# Reshaping a nanobody interface against Anaerococcus glutaredoxin

The starting design was a 125-residue nanobody that sat with all three complementarity-determining regions (CDRs) against glutaredoxin from Anaerococcus. All structures and binding effects described here were computed rather than measured, and may be mistaken.

Target sequence: MKDKILFVSDLCPDCAGILQKIKEGSEKYNEYDVVNITSSMPSLKLFLKYRDTLPGYEEVRKTHRAGVPSVVIGESDVEFL

Starting nanobody: EVQLVESGGGLVQPGGSLTLSCAASGFTYLPLMVAWYRQAPGKKRELVAGILGDIGIYYMDSVKGRFTISRDNAKNSVYLQMNSLRAEDTAVYYCATSKDGFFFSMFSEEEDLLWGQGTLVTVSS

The predicted pose of the binder on its target:
């Protein structure tokens, strides 16, 4: 698996532009494994493993936001897009 | 060139066990999503089990409790342990992953997947 996992949702308005660019073949996203958290329970569970535990998601947890779009790097660091 | 190579198929009696292996050759990393499909003669391919990362696991209802999927990143391989085999499990088993290495979904369309060549499992007394 790639070092960077980009979590998105096809139900999340903030992800719409990213999803469209991926469908259009944009190379900007080639560095990521891209996971749509609303596509399956396995996808959601993988996201929740990181979202529930990583320090970079602490504000997300406190504010009851989903936390997408976001990137997990090296299974430990979080960046928001 | 990347490819998936299945092995471990064979003839087994009902109630027996087999371990299938899916080796990811030419990949820098074992893909985030690897799935096992099977196709019995005259039937459509069906999703049997899938693994997404280390925790996102899917099984079709008829194999739950009998089959176990696992990944070994150090060996670039995914395994399907098949226990309590039944005649209806007879099929060619394929492993698959995302063709482009991103936008992983457990329920991708077949044309969006990279397929192995398959390994035959025959369950017969």
């Amino acid at each position: 698996m790639k070092d960077k996992i980009l979590f998105v949702s096809d139900l999340c308005p903030d992800c719409a532009g990213i999803l469209q660019k991926i469908k259009e073949g944009s190379e900007k996203y080639n560095e990521y494994d891209v996971v749509n958290i609303t596509s399956s329970m396995p996808s959601l569970k993988l996201f929740l493993k990181y979202r529930d535990t990583l320090p970079g998601y602490e504000e997300v947890r406190k504010t009851h936001r989903a936390g997408v779009p976001s990137v997990v790097i090296g299974e430990s660091d979080v960046e928001f897009l | 060139e990347v490819q998936l190579v299945e092995s471990g198929g064979g003839l087994v009696q009902p109630g027996g066990s087999l371990t299938l292996s899916c080796a990811a050759s030419g990949f820098t990393y074992l893909p985030l999503m690897v799935a096992w499909y099977r196709q019995a003669p005259g039937k459509k391919r069906e999703l049997v089990a899938g693994i997404l990362g280390d925790i996102g696991i899917y099984y079709m209802d008829s194999v739950k409790g009998r089959f176990t999927i696992s990944r070994d990143n150090a060996k670039n391989s995914v395994y399907l342990q098949m226990n309590s085999l039944r005649a209806e499990d007879t099929a060619v088993y394929y492993c698959a992953t995302s063709k482009d290495g991103f936008f992983f979904s457990m329920f991708s369309e077949e044309e969006d997947l990279l397929w192995g060549q398959g390994t035959l499992v025959t369950v017969s007394s």

Residues are numbered sequentially along each chain, not by an antibody convention. In CDR1, nanobody Y29 rested on target M1, L30 formed a backbone hydrogen bond with it, and L32 lay against target M1, D33 and L46. In CDR2, L52 met target S43 and L46, I55 met target L46 and K49, and D54 formed a salt bridge with that lysine.

In CDR3, F102 contacted target I22 and V34, F103 contacted target L19, and F104 contacted target D33. The backbones of F103 and F104 were hydrogen-bonded to V34, in a target strand. Nanobody M106 and F107 rested on target P42 and S40, respectively. Every replacement below was made in the nanobody, starting from the best design so far, called the incumbent.

## Y29G/L52Y

In the prediction, the Y29G/L52Y mutant seemed to bind far less strongly than the incumbent. Nanobody Y29 had covered target M1, and L52 had fitted against target S43 and L46. The mutant could not be placed reliably, so lost packing in CDR1 and crowding by tyrosine in CDR2 are only possible explanations.

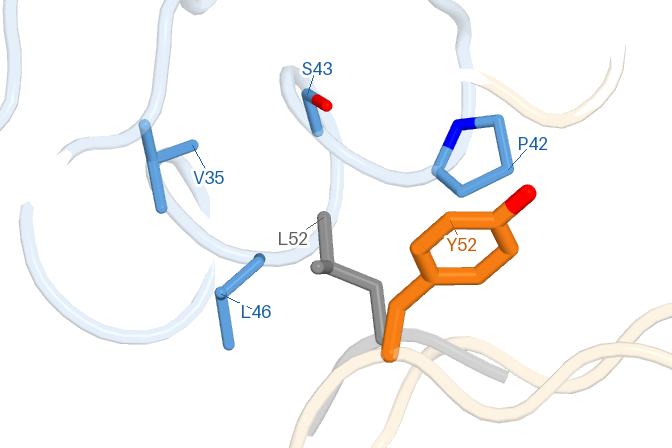
L52Y near target V35, P42, S43 and L46, with the old side chain gray, the new one orange and target residues blue. Here and below, any dashes link polar atoms that lie close in one sampled model; only those that persist from model to model count as bonds in the text.

## L32Y/F107A

The takeaway for L32Y/F107A was that predicted binding deteriorated sharply. A bulky ring replaced the leucine beside target M1, D33 and L46, while CDR3 lost the ring that had rested on target S40. Either could have spoiled the fit, but no dependable pose emerged.

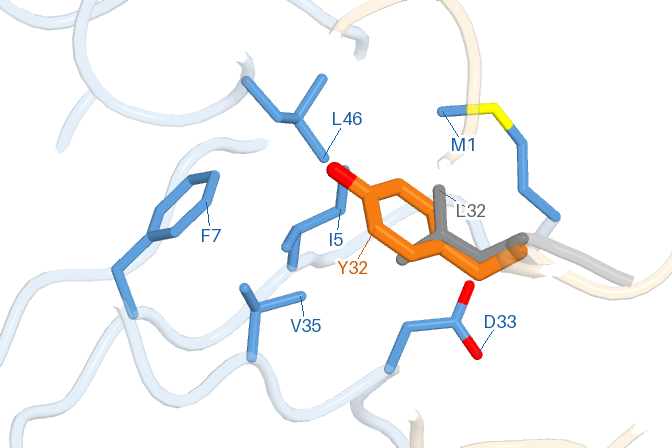
L32Y, laid onto the incumbent's pose, near target M1, I5, D33 and L46.

## L32M/I55V/F107T

When it came to L32M/I55V/F107T, modelled binding got much worse. The replacements put a flexible chain beside target M1, D33 and L46, shortened the side chain against target L46 and K49, and removed the ring at target S40. The new contacts were uncertain, and no single replacement could be blamed.

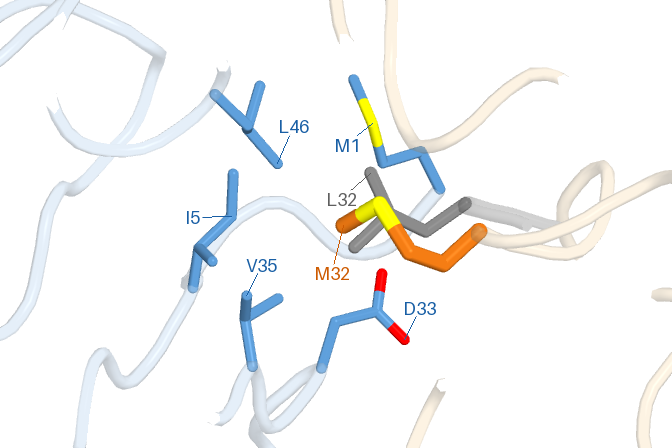
L32M near target M1, I5, D33 and L46.

## G53N/Y58E

G53N/Y58E could be called a predicted loser for binding. These CDR2 positions had only grazed the target, G53 at L46 and Y58 at P42. Such light contacts did not explain the decline, and the mutant gave no trustworthy pose.

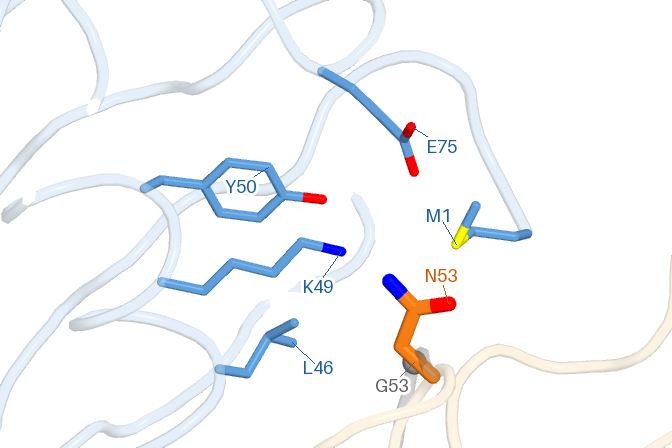
G53N near target M1, L46, K49 and Y50.

## L30S/F102I

With the incumbent as the baseline, L30S/F102I greatly lowered predicted affinity. Nanobody L30 had bonded to target M1 through its backbone, and F102 had lain against target I22 and V34. In principle, serine can keep that bond and isoleucine can keep hydrophobic packing. With the mutant's placement unresolved, the cause remained unclear.

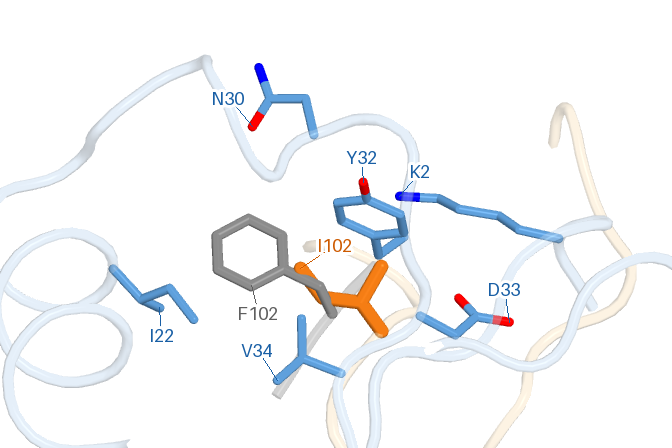
F102I, laid onto the incumbent's pose, near target I22, N30, Y32 and V34.

## G101W/F104N

G101W/F104N was predicted to be a much worse binder. Nanobody G101 had brushed target D33, while F104 had packed against it and bonded to the backbone of target V34. Adding bulk at the glycine or replacing the ring with an amide may have disturbed CDR3 along this strand, although no reliable pose confirmed it.

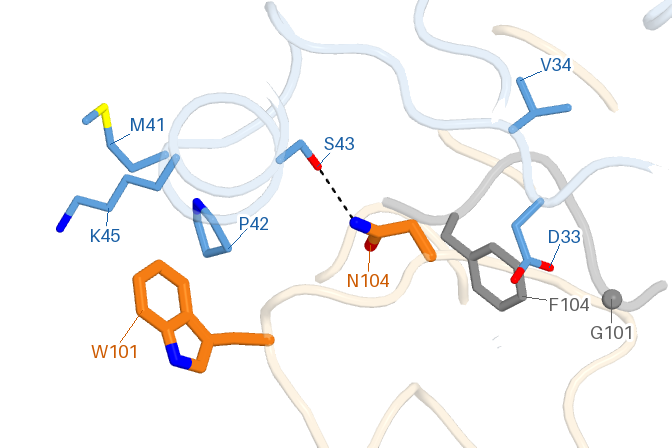
F104N and G101W near target D33, V34, P42 and S43.

## L32I/F102V

The L32I/F102V mutant appeared, by computation, to bind far more strongly than the incumbent, and it took that place. Nanobody I32 kept target M1 and D33 but exchanged L46 for the strand residue I5. Nanobody V102 gave up target I22, kept V34, reached the target's Y29 and N30, and added a backbone hydrogen bond with V34.

Elsewhere, nanobody Y29 gained contact with target K2, and L52 with target V35. Both new residues branch at the beta carbon, a shape that favors an extended backbone and may suit packing along the target's strands. Their separate contributions were not isolated.

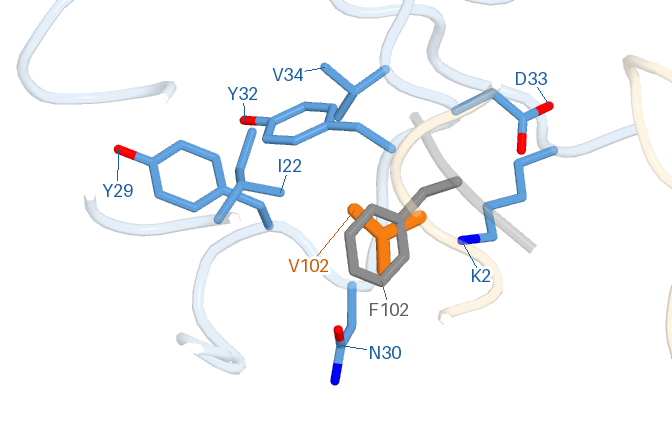
F102V near target I22, Y29, N30 and V34.

## G53N/I55V/F103H

For G53N/I55V/F103H, the upshot was a large deterioration in predicted binding. Where glycine had made only light contact, N53 packed against target M1 and L46 and hydrogen-bonded to target Y50. V55 still met target L46 and K49. H103 formed a backbone bond with target V34 but lost the phenylalanine's packing on target L19, V34 and N36.

Nanobody V102 gained contact with target I22, and F104 a backbone bond to target S39. However, the backbone bonds from G101 to target K2 and from V102 to target V34 disappeared, as did the packing of F104 on target D33. The new contacts apparently did not compensate for a disturbed CDR3, where polar histidine may have suited the hydrophobic surface poorly.

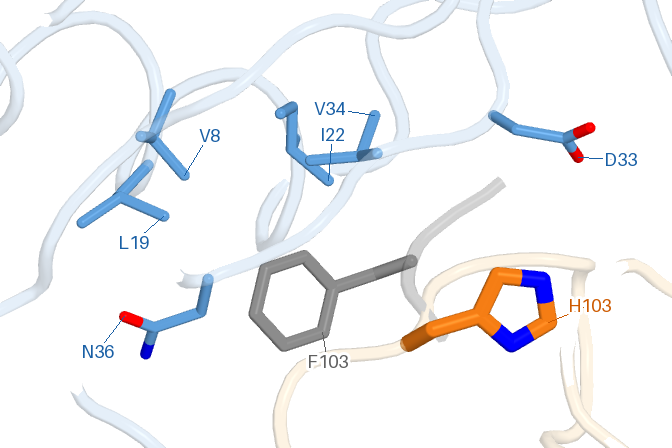
F103H near target L19, I22, V34 and N36.

## L30K/I32R/D54N

As for L30K/I32R/D54N, computed binding got far worse. Nanobody L30 had bonded to target M1, I32 had packed on target M1, I5 and D33, and D54 had paired with target K49. No clear pose resulted, but positive charges near hydrophobic residues and loss of the salt bridge were plausible costs.

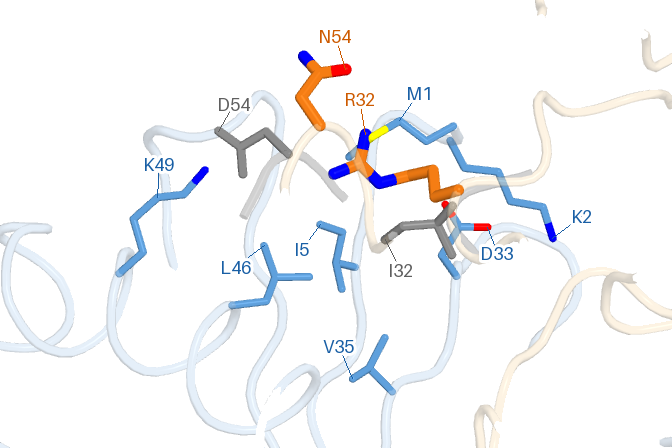
I32R and D54N, laid onto the incumbent's pose, near target M1, I5, D33 and K49.

## L30G/Y58V

L30G/Y58V counted as a heavy loser in predicted binding. Nanobody L30 had made the backbone bond to target M1, whereas Y58 had only skimmed target P42. Glycine may have loosened CDR1, or the tyrosine may have supported CDR2, but the modelled complex was too uncertain to tell.

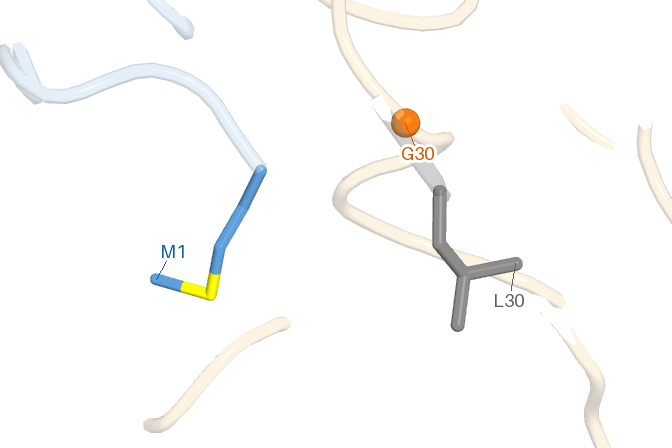
L30G, laid onto the incumbent's pose, near target M1.

## Y29L/L52F

Relative to the incumbent, Y29L/L52F sharply lowered expected affinity. Nanobody Y29 had covered target M1 and K2, and L52 had sat among target V35, S43 and L46. The mutant had no well-defined placement. Both aromatic replacements at position 52 fared badly, suggesting limited room, but each came with the loss of nanobody Y29.

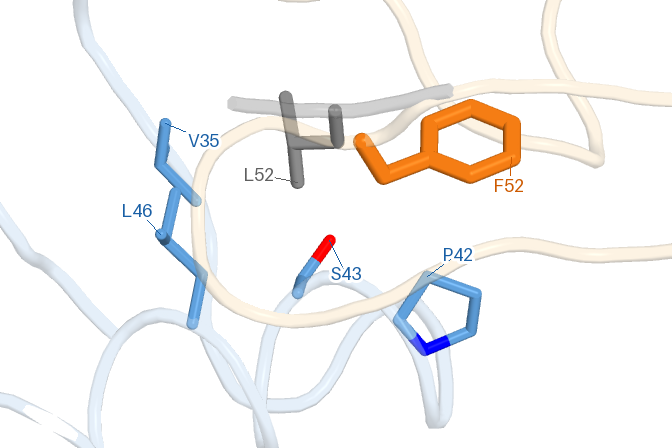
L52F, laid onto the incumbent's pose, near target V35, P42, S43 and L46.

## I32F/I57T/V102I

The prediction marked I32F/I57T/V102I as a much poorer binder. Nanobody I32 had fitted against target M1, I5 and D33, I57 had grazed target P42, and V102 had met target Y29, N30 and V34. The ring at position 32 added the most bulk and may not have fitted, although no credible pose supported that inference.

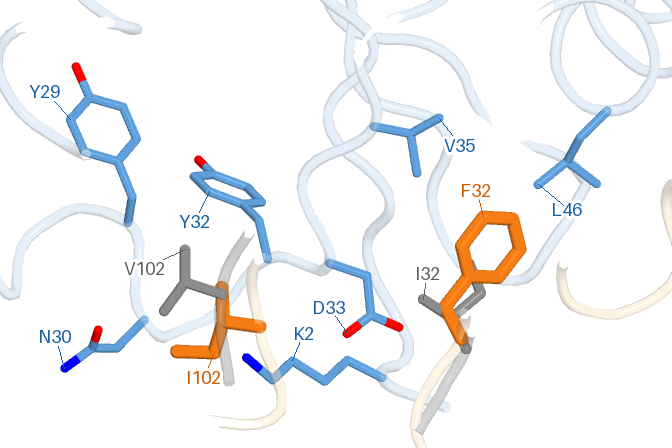
V102I and I32F, laid onto the incumbent's pose, near target Y29, N30, D33 and L46.

## I32R/G53V/G56W

The I32R/G53V/G56W mutant seemed, as modelled, to bind far more weakly than the incumbent. Arginine replaced the compact hydrophobic residue beside target M1 and I5. The glycines, which had lightly touched target M1, L46 and P42, gave way to larger residues with less backbone freedom. Misplaced charge or a strained CDR2 could explain the loss, but the new contacts were unresolved.

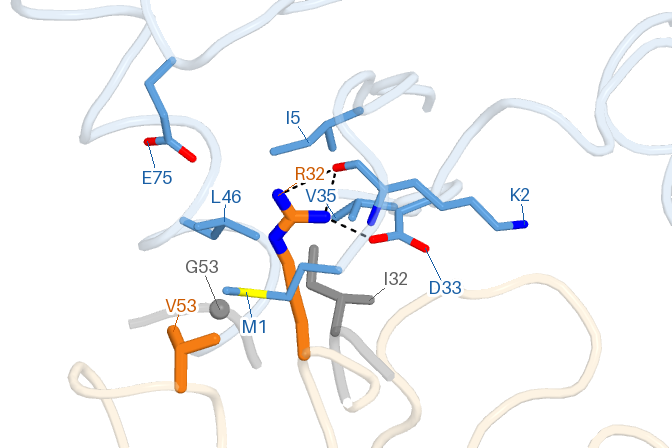
I32R and G53V near target M1, I5, D33 and L46.

## I55V/V102I/F103I

The takeaway for I55V/V102I/F103I was that predicted binding improved, making this mutant the incumbent. V55 retained target L46 and K49. I102 traded target Y29 and N30 for I22, keeping both its packing and its backbone bond with target V34. I103 left target L19 and N36 and also lay against I22 and V34.

The neighboring isoleucines thus converged on one hydrophobic patch, which may explain the gain. Valine at 55 and isoleucine at 102 had both appeared in losing mutants, a reminder that a combination's outcome does not apply to each of its members.

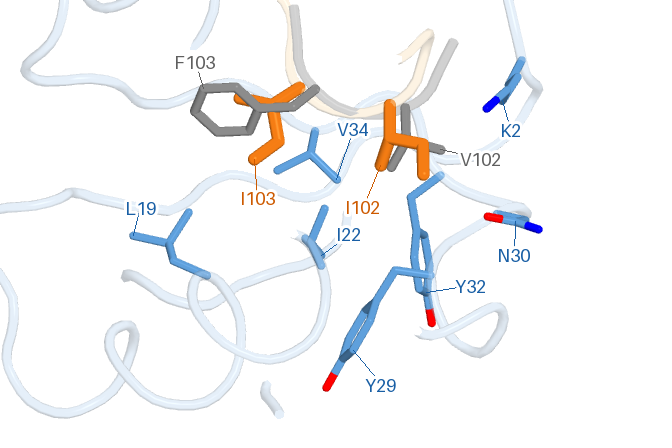
V102I and F103I near target L19, I22, Y29 and V34.

## S98D/I102P

When it came to S98D/I102P, predicted binding got better, and both replacements were carried forward. P102 kept target I22 and V34 and added the target's Y29. The backbone bond with V34 survived, which is possible because proline can accept a hydrogen bond at its carbonyl despite lacking an amide hydrogen.

The proline ring may also have held CDR3 in a suitable shape. Neither serine nor aspartate at position 98 touched the target consistently, although an indirect contribution could not be excluded.

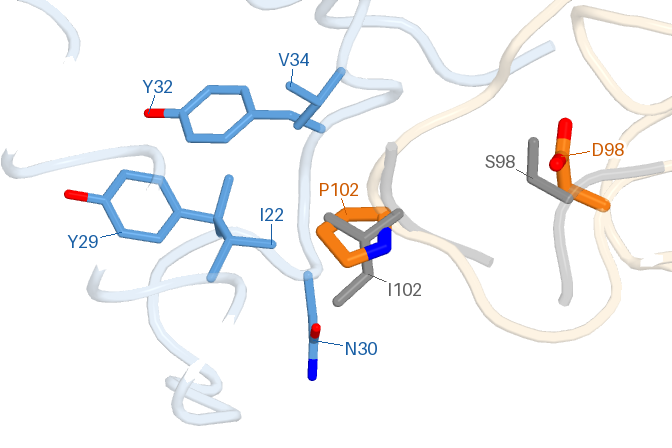
I102P and S98D, shown with target I22, Y29, N30 and V34.

## I32L/G56A/I57T

I32L/G56A/I57T came out a loser for modelled binding. L32 kept target M1 and D33 but lost I5. A56 gained packing against target P42 and L46, while T57, like the isoleucine before it, only brushed P42. Meanwhile, nanobody V55 lost target L46 and K49, and D54 came close to the like-charged target E75. The lost packing and charge repulsion probably outweighed what alanine added.

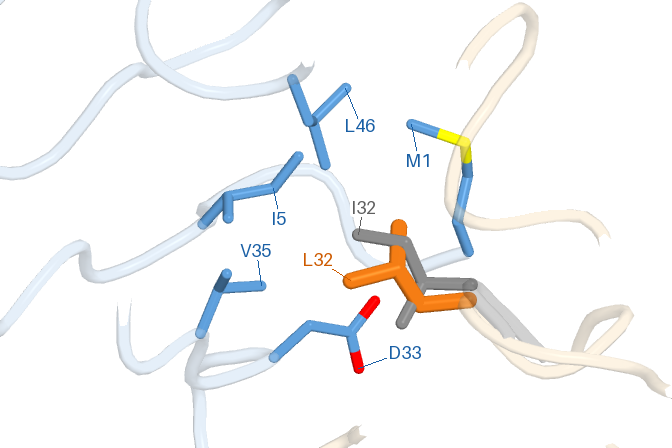
I32L near target M1, I5, D33 and L46.

## G53V/D54Q/F104L

Against the incumbent, G53V/D54Q/F104L greatly reduced computed affinity. Valine added bulk where glycine had grazed target M1 and L46, glutamine removed the charge paired with target K49, and leucine replaced the ring on target D33. Each was a possible liability, and there was no dependable pose to distinguish them.

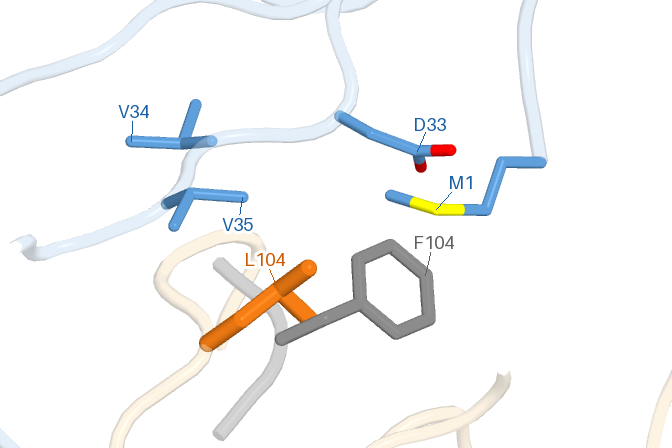
F104L near target M1, D33, V34 and V35.

## D54R/V55G/I57V

D54R/V55G/I57V was expected to be a far worse binder. Arginine reversed the charge facing target K49, and glycine removed the side chain against target L46 and K49. Although the mutant's placement was uncertain, these seemed likelier causes than the shortening of I57, which had scarcely touched target P42.

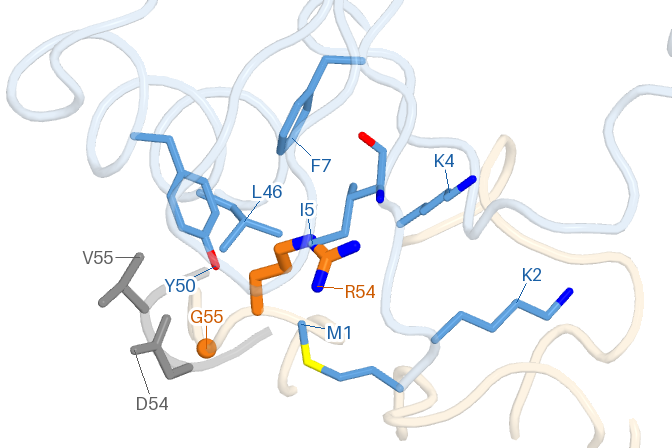
D54R and V55G, laid onto the incumbent's pose, near target M1, K2, L46 and Y50.

## G53A/V55S

In the prediction, G53A/V55S seemed to bind much less strongly than the incumbent. Alanine added a methyl group near target M1 and L46, and polar serine replaced the valine against target L46 and K49. No convincing pose emerged, but CDR2 may have needed the glycine's freedom, the valine's hydrophobic surface, or both.

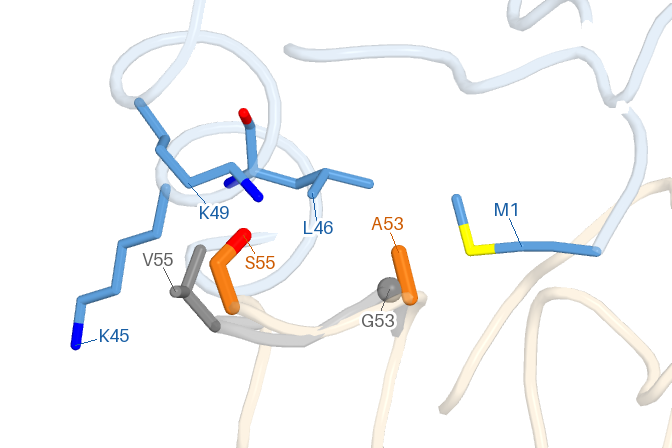
V55S and G53A, laid onto the incumbent's pose, near target M1, K45, L46 and K49.

## The final design: L32I/I55V/S98D/F102P/F103I

The best design overall was the incumbent established by S98D/I102P. It was predicted to bind far better than the starting nanobody, and its interface was modelled with confidence.

Final sequence: EVQLVESGGGLVQPGGSLTLSCAASGFTYLPIMVAWYRQAPGKKRELVAGILGDVGIYYMDSVKGRFTISRDNAKNSVYLQMNSLRAEDTAVYYCATDKDGPIFSMFSEEEDLLWGQGTLVTVSS

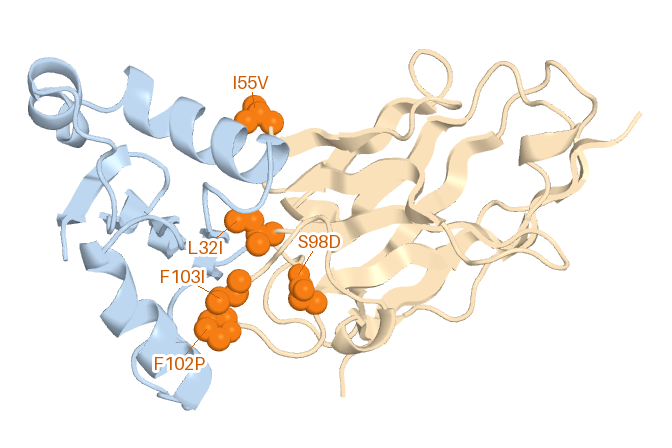
The whole final complex, with the target pale blue, the nanobody pale orange and side chains that differ from the start as orange spheres.

## What this target wants from a binder

The predictions favored compact hydrophobic side chains against target I22 and V34, supplied by nanobody P102 and I103, together with backbone hydrogen bonds from P102 and F104 to V34. They also favored isoleucine at nanobody position 32, which reached target I5 where leucine did not. Nearby, nanobody Y29 covered target M1 and K2, and the L30 backbone bonded to M1.

Along the target helix, the preferred design had L52 against target S43, an acidic residue at 54 facing target K49, and a branched hydrophobic residue at 55 against target L46 and K49. Nanobody M106 and F107 remained on target P42 and S40.

The predictions disfavored mutants with aromatic or positive residues at nanobody position 32, rings at 52, histidine at 103, or glycine or serine at 55. They also went against mutants that replaced the nanobody's glycines at 53, 56 or 101, or its Y29, L30, D54, Y58, F104 or F107. Because every mutant combined replacements, these preferences are inferences about individual positions, best supported where the modelled contacts changed along with the outcome.